Scientist: Which surface of the target, a bacterial DUF2493 domain-containing protein, does this helical minibinder cover?

Colleague: A patch of loops and short helices, mixing oily and polar side chains, plus part of the C-terminal tail. All structures and binding effects here are computed, judged from a predicted interface rather than measured.

Scientist: The target sequence is MILNFDSREYLKGNIKPYKVGIFGSRTLKDERIKMIILEKIKELNATMIITCQEPQGVSEVAQRVCKDYGYPLQLHFLNMQYLRGAFEQRSKEIISEADYFIIIHDGESKGTANEKKLVEKSGKPFHYEIVEPTKYDRSVGFNIQDDWDFKFDTPDWGMD

The starting binder is PDDLTPEEIDAILAEPPDVQIAVLLRLNREARADPGSPAGERAERRFMQLDDALVIQWARLFGY

Co-folded model of the target and the binder:
Amino acid sequence: MILNFDSREYLKGNIKPYKVGIFGSRTLKDERIKMIILEKIKELNATMIITCQEPQGVSEVAQRVCKDYGYPLQLHFLNMQYLRGAFEQRSKEIISEADYFIIIHDGESKGTANEKKLVEKSGKPFHYEIVEPTKYDRSVGFNIQDDWDFKFDTPDWGMD
Amino acid sequence: PDDLTPEEIDAILAEPPDVQIAVLLRLNREARADPGSPAGERAERRFMQLDDALVIQWARLFGY
Repeated sequence: MILNFDSREYLKGNIKPYKVGIFGSRTLKDERIKMIILEKIKELNATMIITCQEPQGVSEVAQRVCKDYGYPLQLHFLNMQYLRGAFEQRSKEIISEADYFIIIHDGESKGTANEKKLVEKSGKPFHYEIVEPTKYDRSVGFNIQDDWDFKFDTPDWGMD
Repeated sequence: PDDLTPEEIDAILAEPPDVQIAVLLRLNREARADPGSPAGERAERRFMQLDDALVIQWARLFGY
């Protein structure tokens, strides 16, 4: 495994790989979310973060944390060929690969509730936290012109 | 220009899912055919724009 950030001083003492999966609501995107993620992945001595490629919400904040603080990042894209099942399939991919999960829920989103259920079913350890959205979070759509700096190859869907 | 315009994105969002998937597959194929080239990078950027928009639309549509 090639770690783009293995020269980071913080990671020097980390002997065992520990992959942390991150799920959460699309409504949650502020500094509180960043601080929860950053503090928890430091506590866990995470060596890699695994999350969804999404343009807003907890997953987008996790991507920015990895970029800003030098954590290796693995992104899972939605494979739209699964149609309605695509979201659950993406969640199952992440659950199979990660050792621990951080789940930050607005208390209402059905997708994050389903991801929590899937993580529970897996038997793997997790941190679950409910955070109420701010007035801004609840009223805002997504920002289509968000940062593209985290460039990864497009997904391999095994198709032609 | 390299990027899809908002109007082009909206046009694809108005299409049925099978058309949306076909556009994503074409862009993915173009991006992988010549990675690192100007054409491959343009296709990758367009794929990412459309994928982001479609993820949000599909989440709303399917209640996820």

Call the best design so far the template. Replaced residues are always the binder's, and their partners the target's. Leu54, in the third helix, rests against Met80. Is binding preserved in the Leu54Phe mutant?

Colleague: No, it's predicted to be reduced, so we keep leucine. The mutant has no reliable bound arrangement, perhaps because the ring is too bulky here.

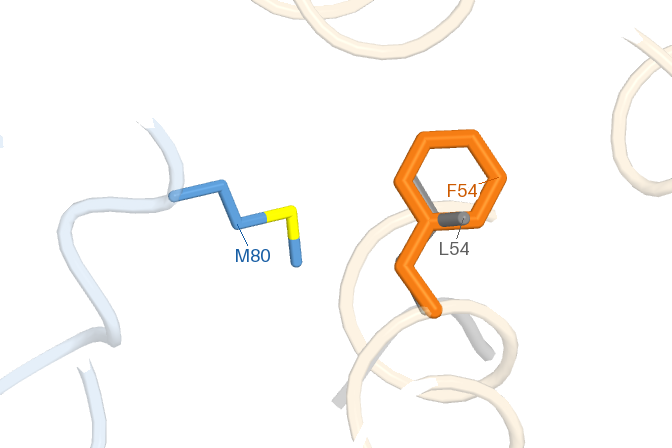
Leu54Phe beside Met80, with the old side chain gray, the new one orange and target residues blue. Each close-up shows one of several predicted models, with close polar atoms joined by dashes; a bond that most other predictions lack is treated as absent in the text.

Scientist: Tell me whether Leu54Ile, at that same Met80 contact, gains or loses affinity.

Colleague: It loses predicted affinity. Isoleucine still reaches Met80, but the binder moves, and its Arg32 loses a hydrogen bond to the Thr154 backbone and contact with Asp156. Both replacements are hydrophobic, so leucine's shape probably matters.

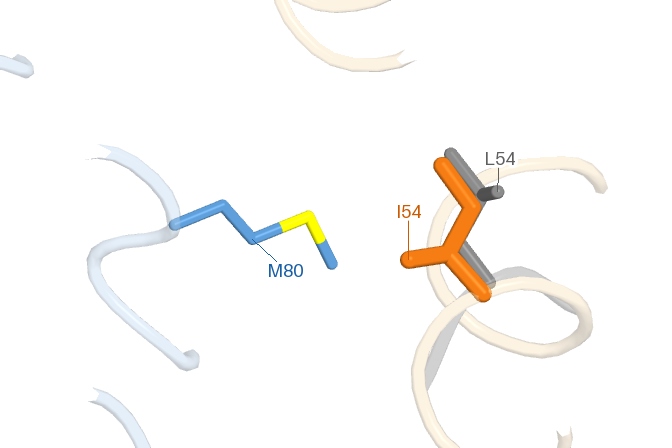
Leu54Ile beside the target's Met80.

Scientist: Leu24, in the second helix, touches Met80 and Trp157. Were the binder to carry Leu24Asn, how would it fare?

Colleague: Likely better, and this becomes the template. Asparagine only grazes Met80, the binder resettles, and its Leu25 leaves Met159. Those lost contacts don't explain the gain.

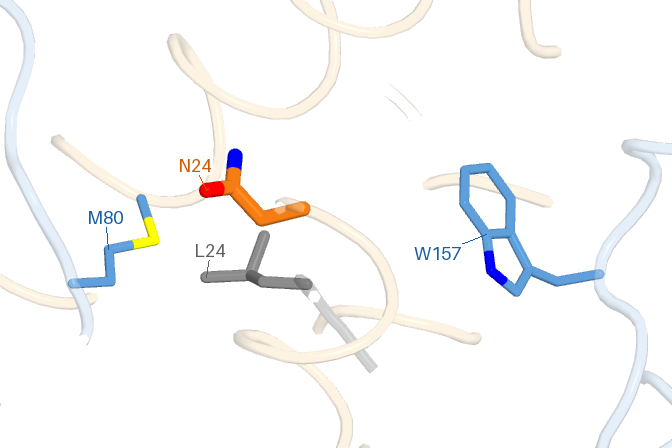
Leu24Asn with the target's Met80 and Trp157.

Scientist: Neither Glu7, in the first helix, nor Leu50, in the third, touches the target consistently. Does Glu7Pro + Leu50Tyr hold on as well as before?

Colleague: No, it's expected to hold far less well, and both are dropped. Neither new residue finds a lasting partner, yet the binder moves. Proline or the larger tyrosine might disturb its fold, but their effects can't be separated.

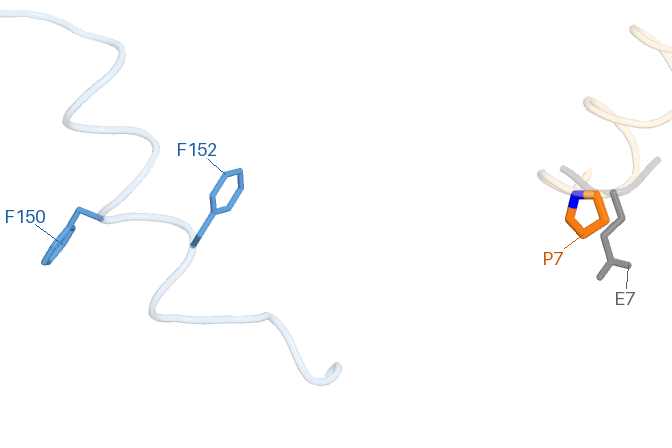
Glu7Pro with the target's Phe150 and Phe152.

Scientist: Phe62, late in the third helix, lies against Leu83 and Arg84. Is binding preserved with Phe62Met?

Colleague: Essentially preserved, by prediction, so the template stays. Methionine keeps Arg84 and trades Leu83 for Phe87, while the repositioned binder brings its Trp58 to Trp157 and its Leu61 to Trp148. A flexible hydrophobic chain apparently can stand in for the ring.

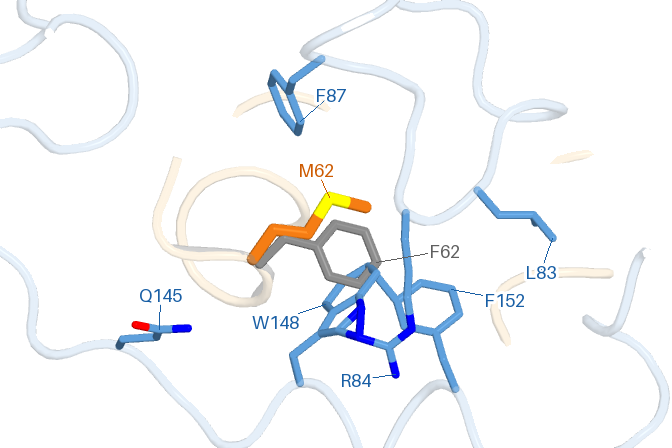
Phe62Met with target residues including Leu83, Arg84 and Phe87, the old binder laid onto the new pose.

Scientist: Leu25, in the second helix, now touches Gln81. Does Leu25Ile gain or lose affinity?

Colleague: It loses computed affinity, so leucine stays. Isoleucine still meets Gln81, though the binder sits differently. The contacts offer no clear cause.

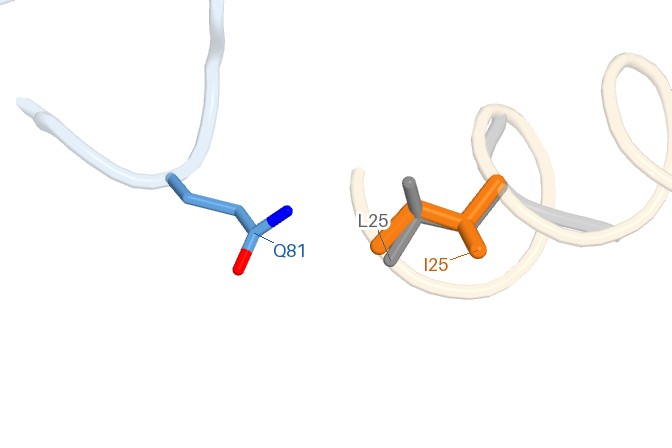
Leu25Ile beside the target's Gln81, the old binder laid onto the new pose.

Scientist: Ile56, in the third helix, meets Pro55 and Gln56. How would Ile56Phe fare against the template?

Colleague: Likely far worse, so it's set aside. Phenylalanine keeps only Pro55, and the binder's Val55 slides from Glu54 to Pro55. The ring may be too large, displacing the helix.

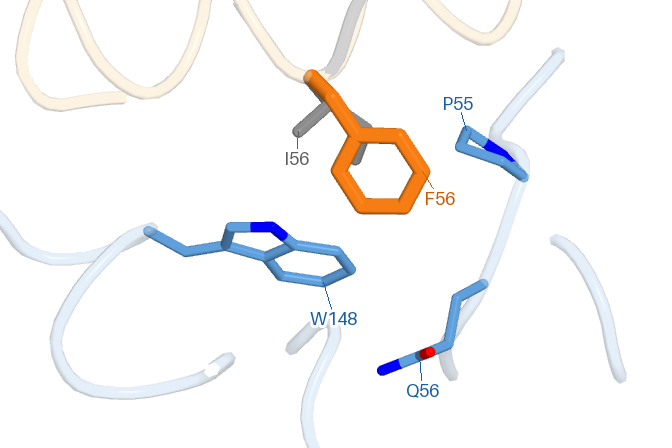
Ile56Phe with the target's Pro55, Gln56 and Trp148, the old binder laid onto the new pose.

Scientist: Leu27, in the second helix, has no regular partner. Does Leu27Ile hold on as well?

Colleague: No, its modelled grip is weaker, and we keep leucine. Isoleucine has no partner either, but the binder changes position. Branching next to the backbone suits helices less well, which could act indirectly.

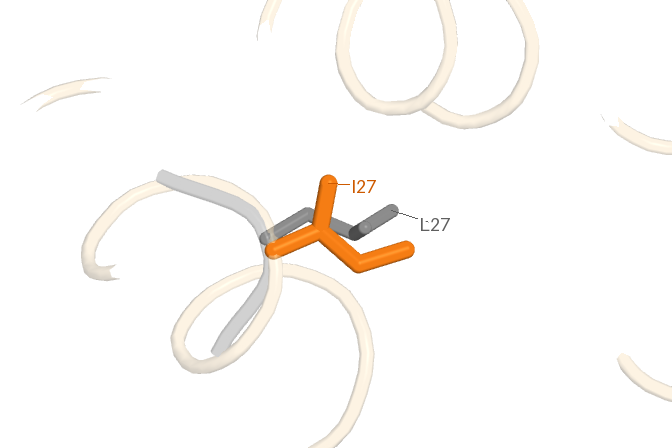
Leu27Ile, with no target residue close enough to draw and the old binder laid onto the new pose.

Scientist: Asp51, midway along the third helix, sits against Phe77. Is binding preserved with Asp51Asn?

Colleague: Preserved and improved, the prediction says, giving a new template. Asparagine brushes Gln53, Phe77, Leu78 and Met80, and the binder's Arg32 gains contact with Pro155. A neutral amide is probably easier than a charge to bury among these mostly oily neighbors.

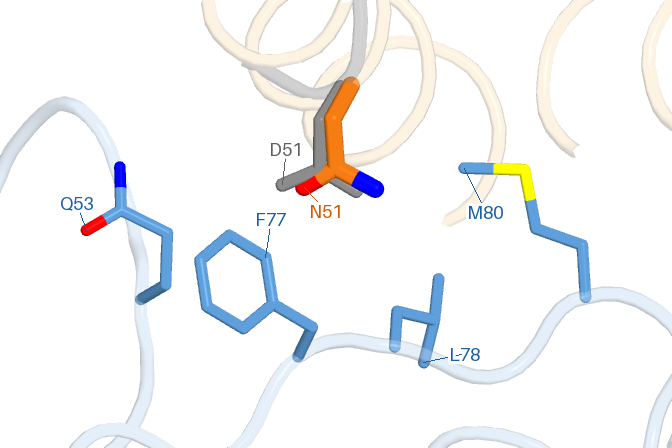
Asp51Asn with the target's Gln53, Phe77, Leu78 and Met80, the old binder laid onto the new pose.

Scientist: Glu44, earlier in that helix, touches Thr154. Does Glu44His gain or lose affinity?

Colleague: It gains predicted affinity and joins the template. Histidine keeps Thr154 and hydrogen-bonds to the backbone of Phe152, although the binder's Met48 loses touch with that residue. The new bond plausibly steadies the tail, and shedding a negative charge near this acidic stretch may help.

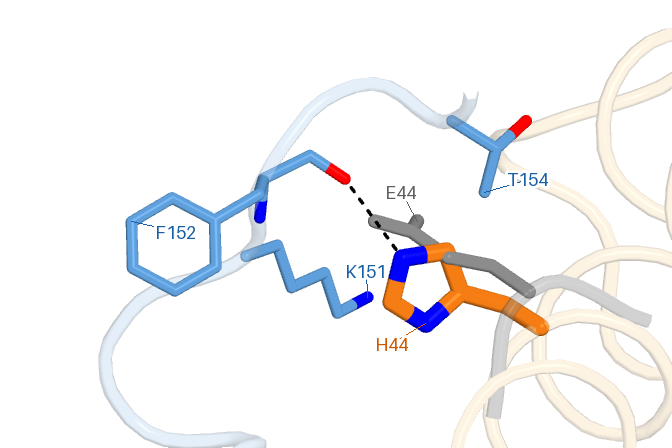
Glu44His with the target's Lys151, Phe152 and Thr154.

Scientist: Asn28, in the second helix, hydrogen-bonds to Thr154 and the Pro155 backbone. How would Asn28Glu fare?

Colleague: Likely far worse, so asparagine remains. Glutamate finds no stable partner and the binder moves. Its Asn51 gains firmer contact with Phe77, but its Leu25 loses Trp157 and its Arg32 loses Thr154 and Pro155. Glutamate is longer and can't donate hydrogen bonds, which probably undoes the hold on the tail.

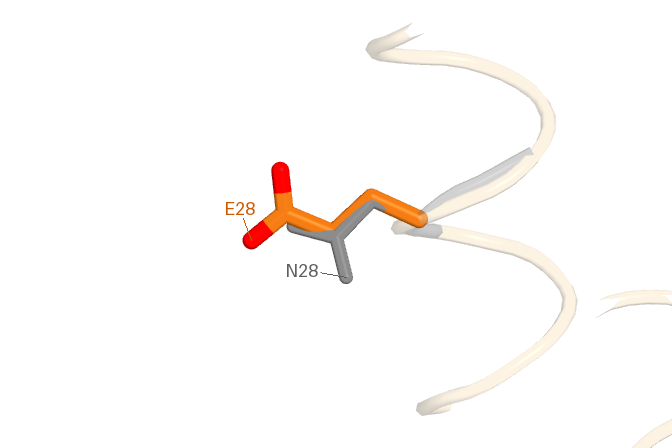
Asn28Glu, with no target residue close enough to draw and the old binder laid onto the new pose.

Scientist: Arg32, a turn further along, bonds to the Thr154 backbone, touches Pro155 and forms a salt bridge with Asp156. Asp52, in the third helix, bonds to Gln53 and touches Pro55. Does Arg32Leu + Asp52Glu hold on as well?

Colleague: No, far less well in the prediction, and neither is kept. Glu52 retains both partners, but Leu32 has none, and the displaced binder loses the hydrogen bonds from its Asn28 and His44 to the tail. I suspect the missing arginine, though no mutant isolates it.

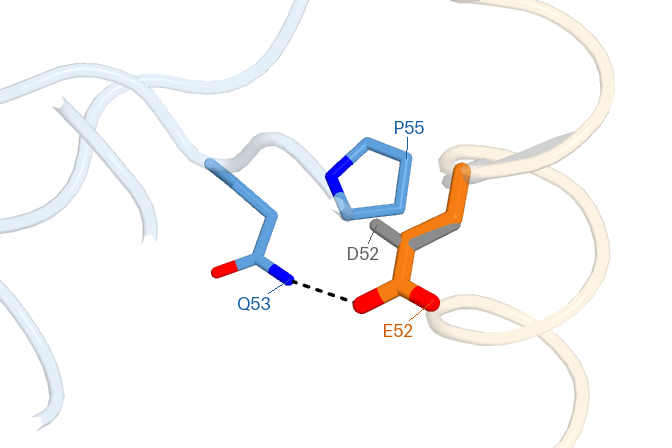
Asp52Glu with the target's Gln53 and Pro55, the old binder laid onto the new pose.

Scientist: Phe47, in the third helix, nestles among Phe77, Thr154, Pro155 and Trp157. Is binding preserved with Phe47Leu?

Colleague: No, predicted binding falls sharply, so phenylalanine stays. No trustworthy complex emerges. Leucine is presumably too small to bridge Phe77 and the tail as the ring does.

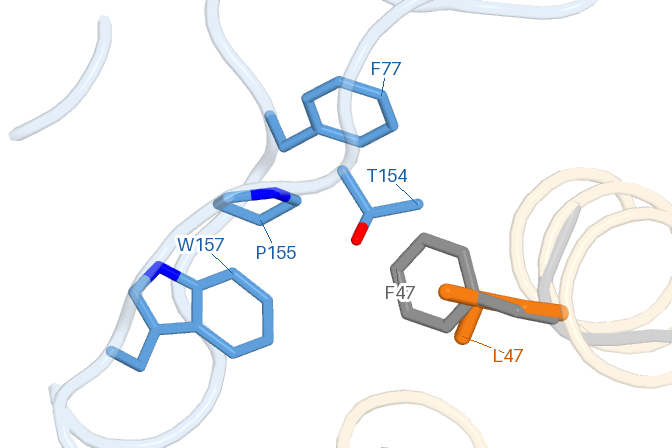
Phe47Leu with the target's Phe77, Thr154, Pro155 and Trp157, the mutant laid onto the earlier design's pose.

Scientist: Back to Asp52, with its Gln53 bond and Pro55 contact. Does Asp52Leu alone gain or lose affinity?

Colleague: Neither; computed affinity is about unchanged, and the template stands. Leucine gives up the bond but lies against Gln53, Glu54, Pro55 and Gln145. Elsewhere the binder's Asn28 loses its Thr154 bond, while its Ala31 and Arg32 settle against that threonine. Added packing may offset the losses.

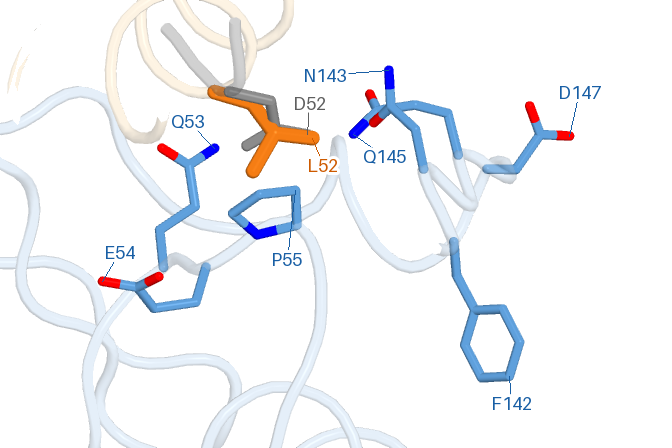
Asp52Leu with target residues including Gln53, Glu54, Pro55 and Gln145.

Scientist: Leu25 now touches both Gln81 and Trp157. How would Leu25Val fare?

Colleague: Likely on par, so we retain leucine. Valine keeps both partners, while the binder's Asn28 gains Trp157 and its Phe62 loses Leu83. Valine branches like isoleucine, so branching alone can't explain that earlier loss, though the template has since changed.

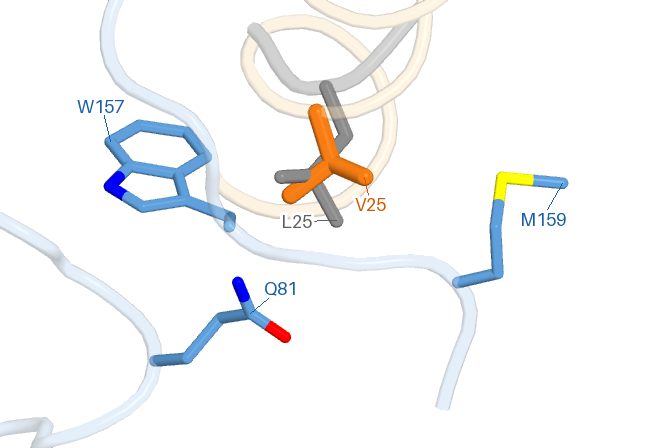
Leu25Val with the target's Gln81, Trp157 and Met159.

Scientist: Ile21, in the second helix, touches Met80. The terminal Tyr64 lies against Phe87 and Gly111, bonds to Ser91 and Asn114, and makes backbone bonds to Arg26 and Gly111. Does Ile21Val + Tyr64Arg hold on as well?

Colleague: Yes, and it's predicted to hold even better, so both are carried forward. Valine touches Met80 and Gln81, and the binder's Asn24 meets Met80 more firmly. Arginine keeps only Phe87 and the backbone bond to Arg26. Its charge might suit nearby Glu88 and Glu115, but no salt bridge appears, and neither replacement can be credited alone.

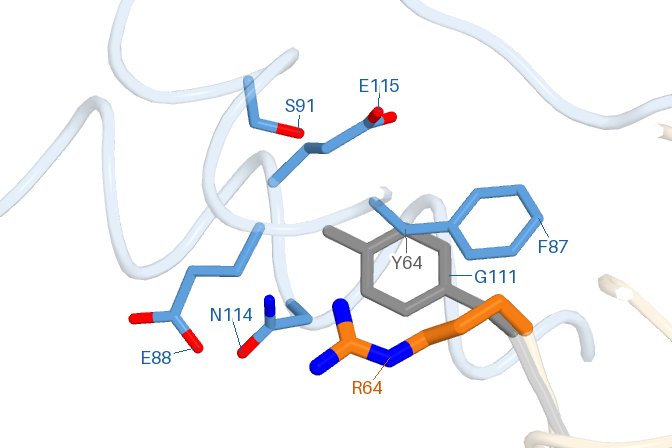
Tyr64Arg with the target's Phe87, Glu88, Ser91, Gly111, Asn114 and Glu115.

Scientist: Which design is best overall?

Colleague: The one carrying Ile21Val + Leu24Asn + Glu44His + Asp51Asn + Tyr64Arg. Its interface is modelled with confidence, and it's predicted to bind far better than the start.

Its sequence is PDDLTPEEIDAILAEPPDVQVAVNLRLNREARADPGSPAGERAHRRFMQLNDALVIQWARLFGR

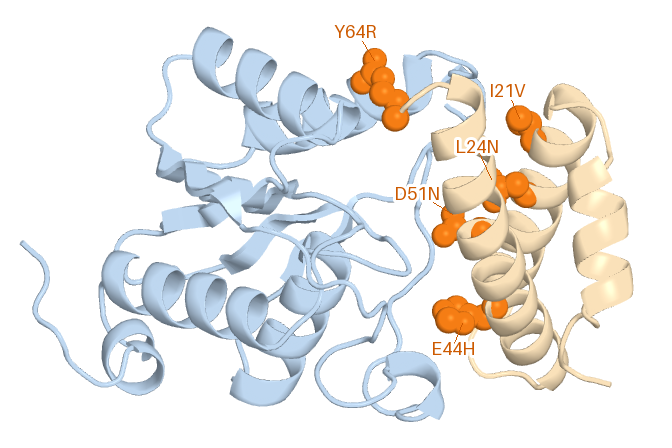
The final complex, with the target pale blue, the binder pale orange and side chains that differ from the start as orange spheres.

Scientist: So what does this target want from a binder?

Colleague: The predictions favor a hydrophobic center with a polar grip on the tail. In the center, they favor the binder's aromatic Phe47 between Phe77 and Pro155, its Leu54 against Met80, and its compact Ile56 against Pro55. A neutral amide suits binder position 51, which in the final design also bonds to Gln53, and asparagine beats leucine at 24. Along the tail, they favor the binder's Asn28, His44 and probably Arg32, bonding to the stretch from Phe152 to Asp156.

Binder positions 52 and 62 tolerate leucine and methionine respectively, and 25 accepts valine, though isoleucine fared worse. The predictions argue against shrinking 47, putting rings at 54 or 56, or placing an acid at 28. They also caution against assuming that swapping leucine for isoleucine is harmless, even away from the interface.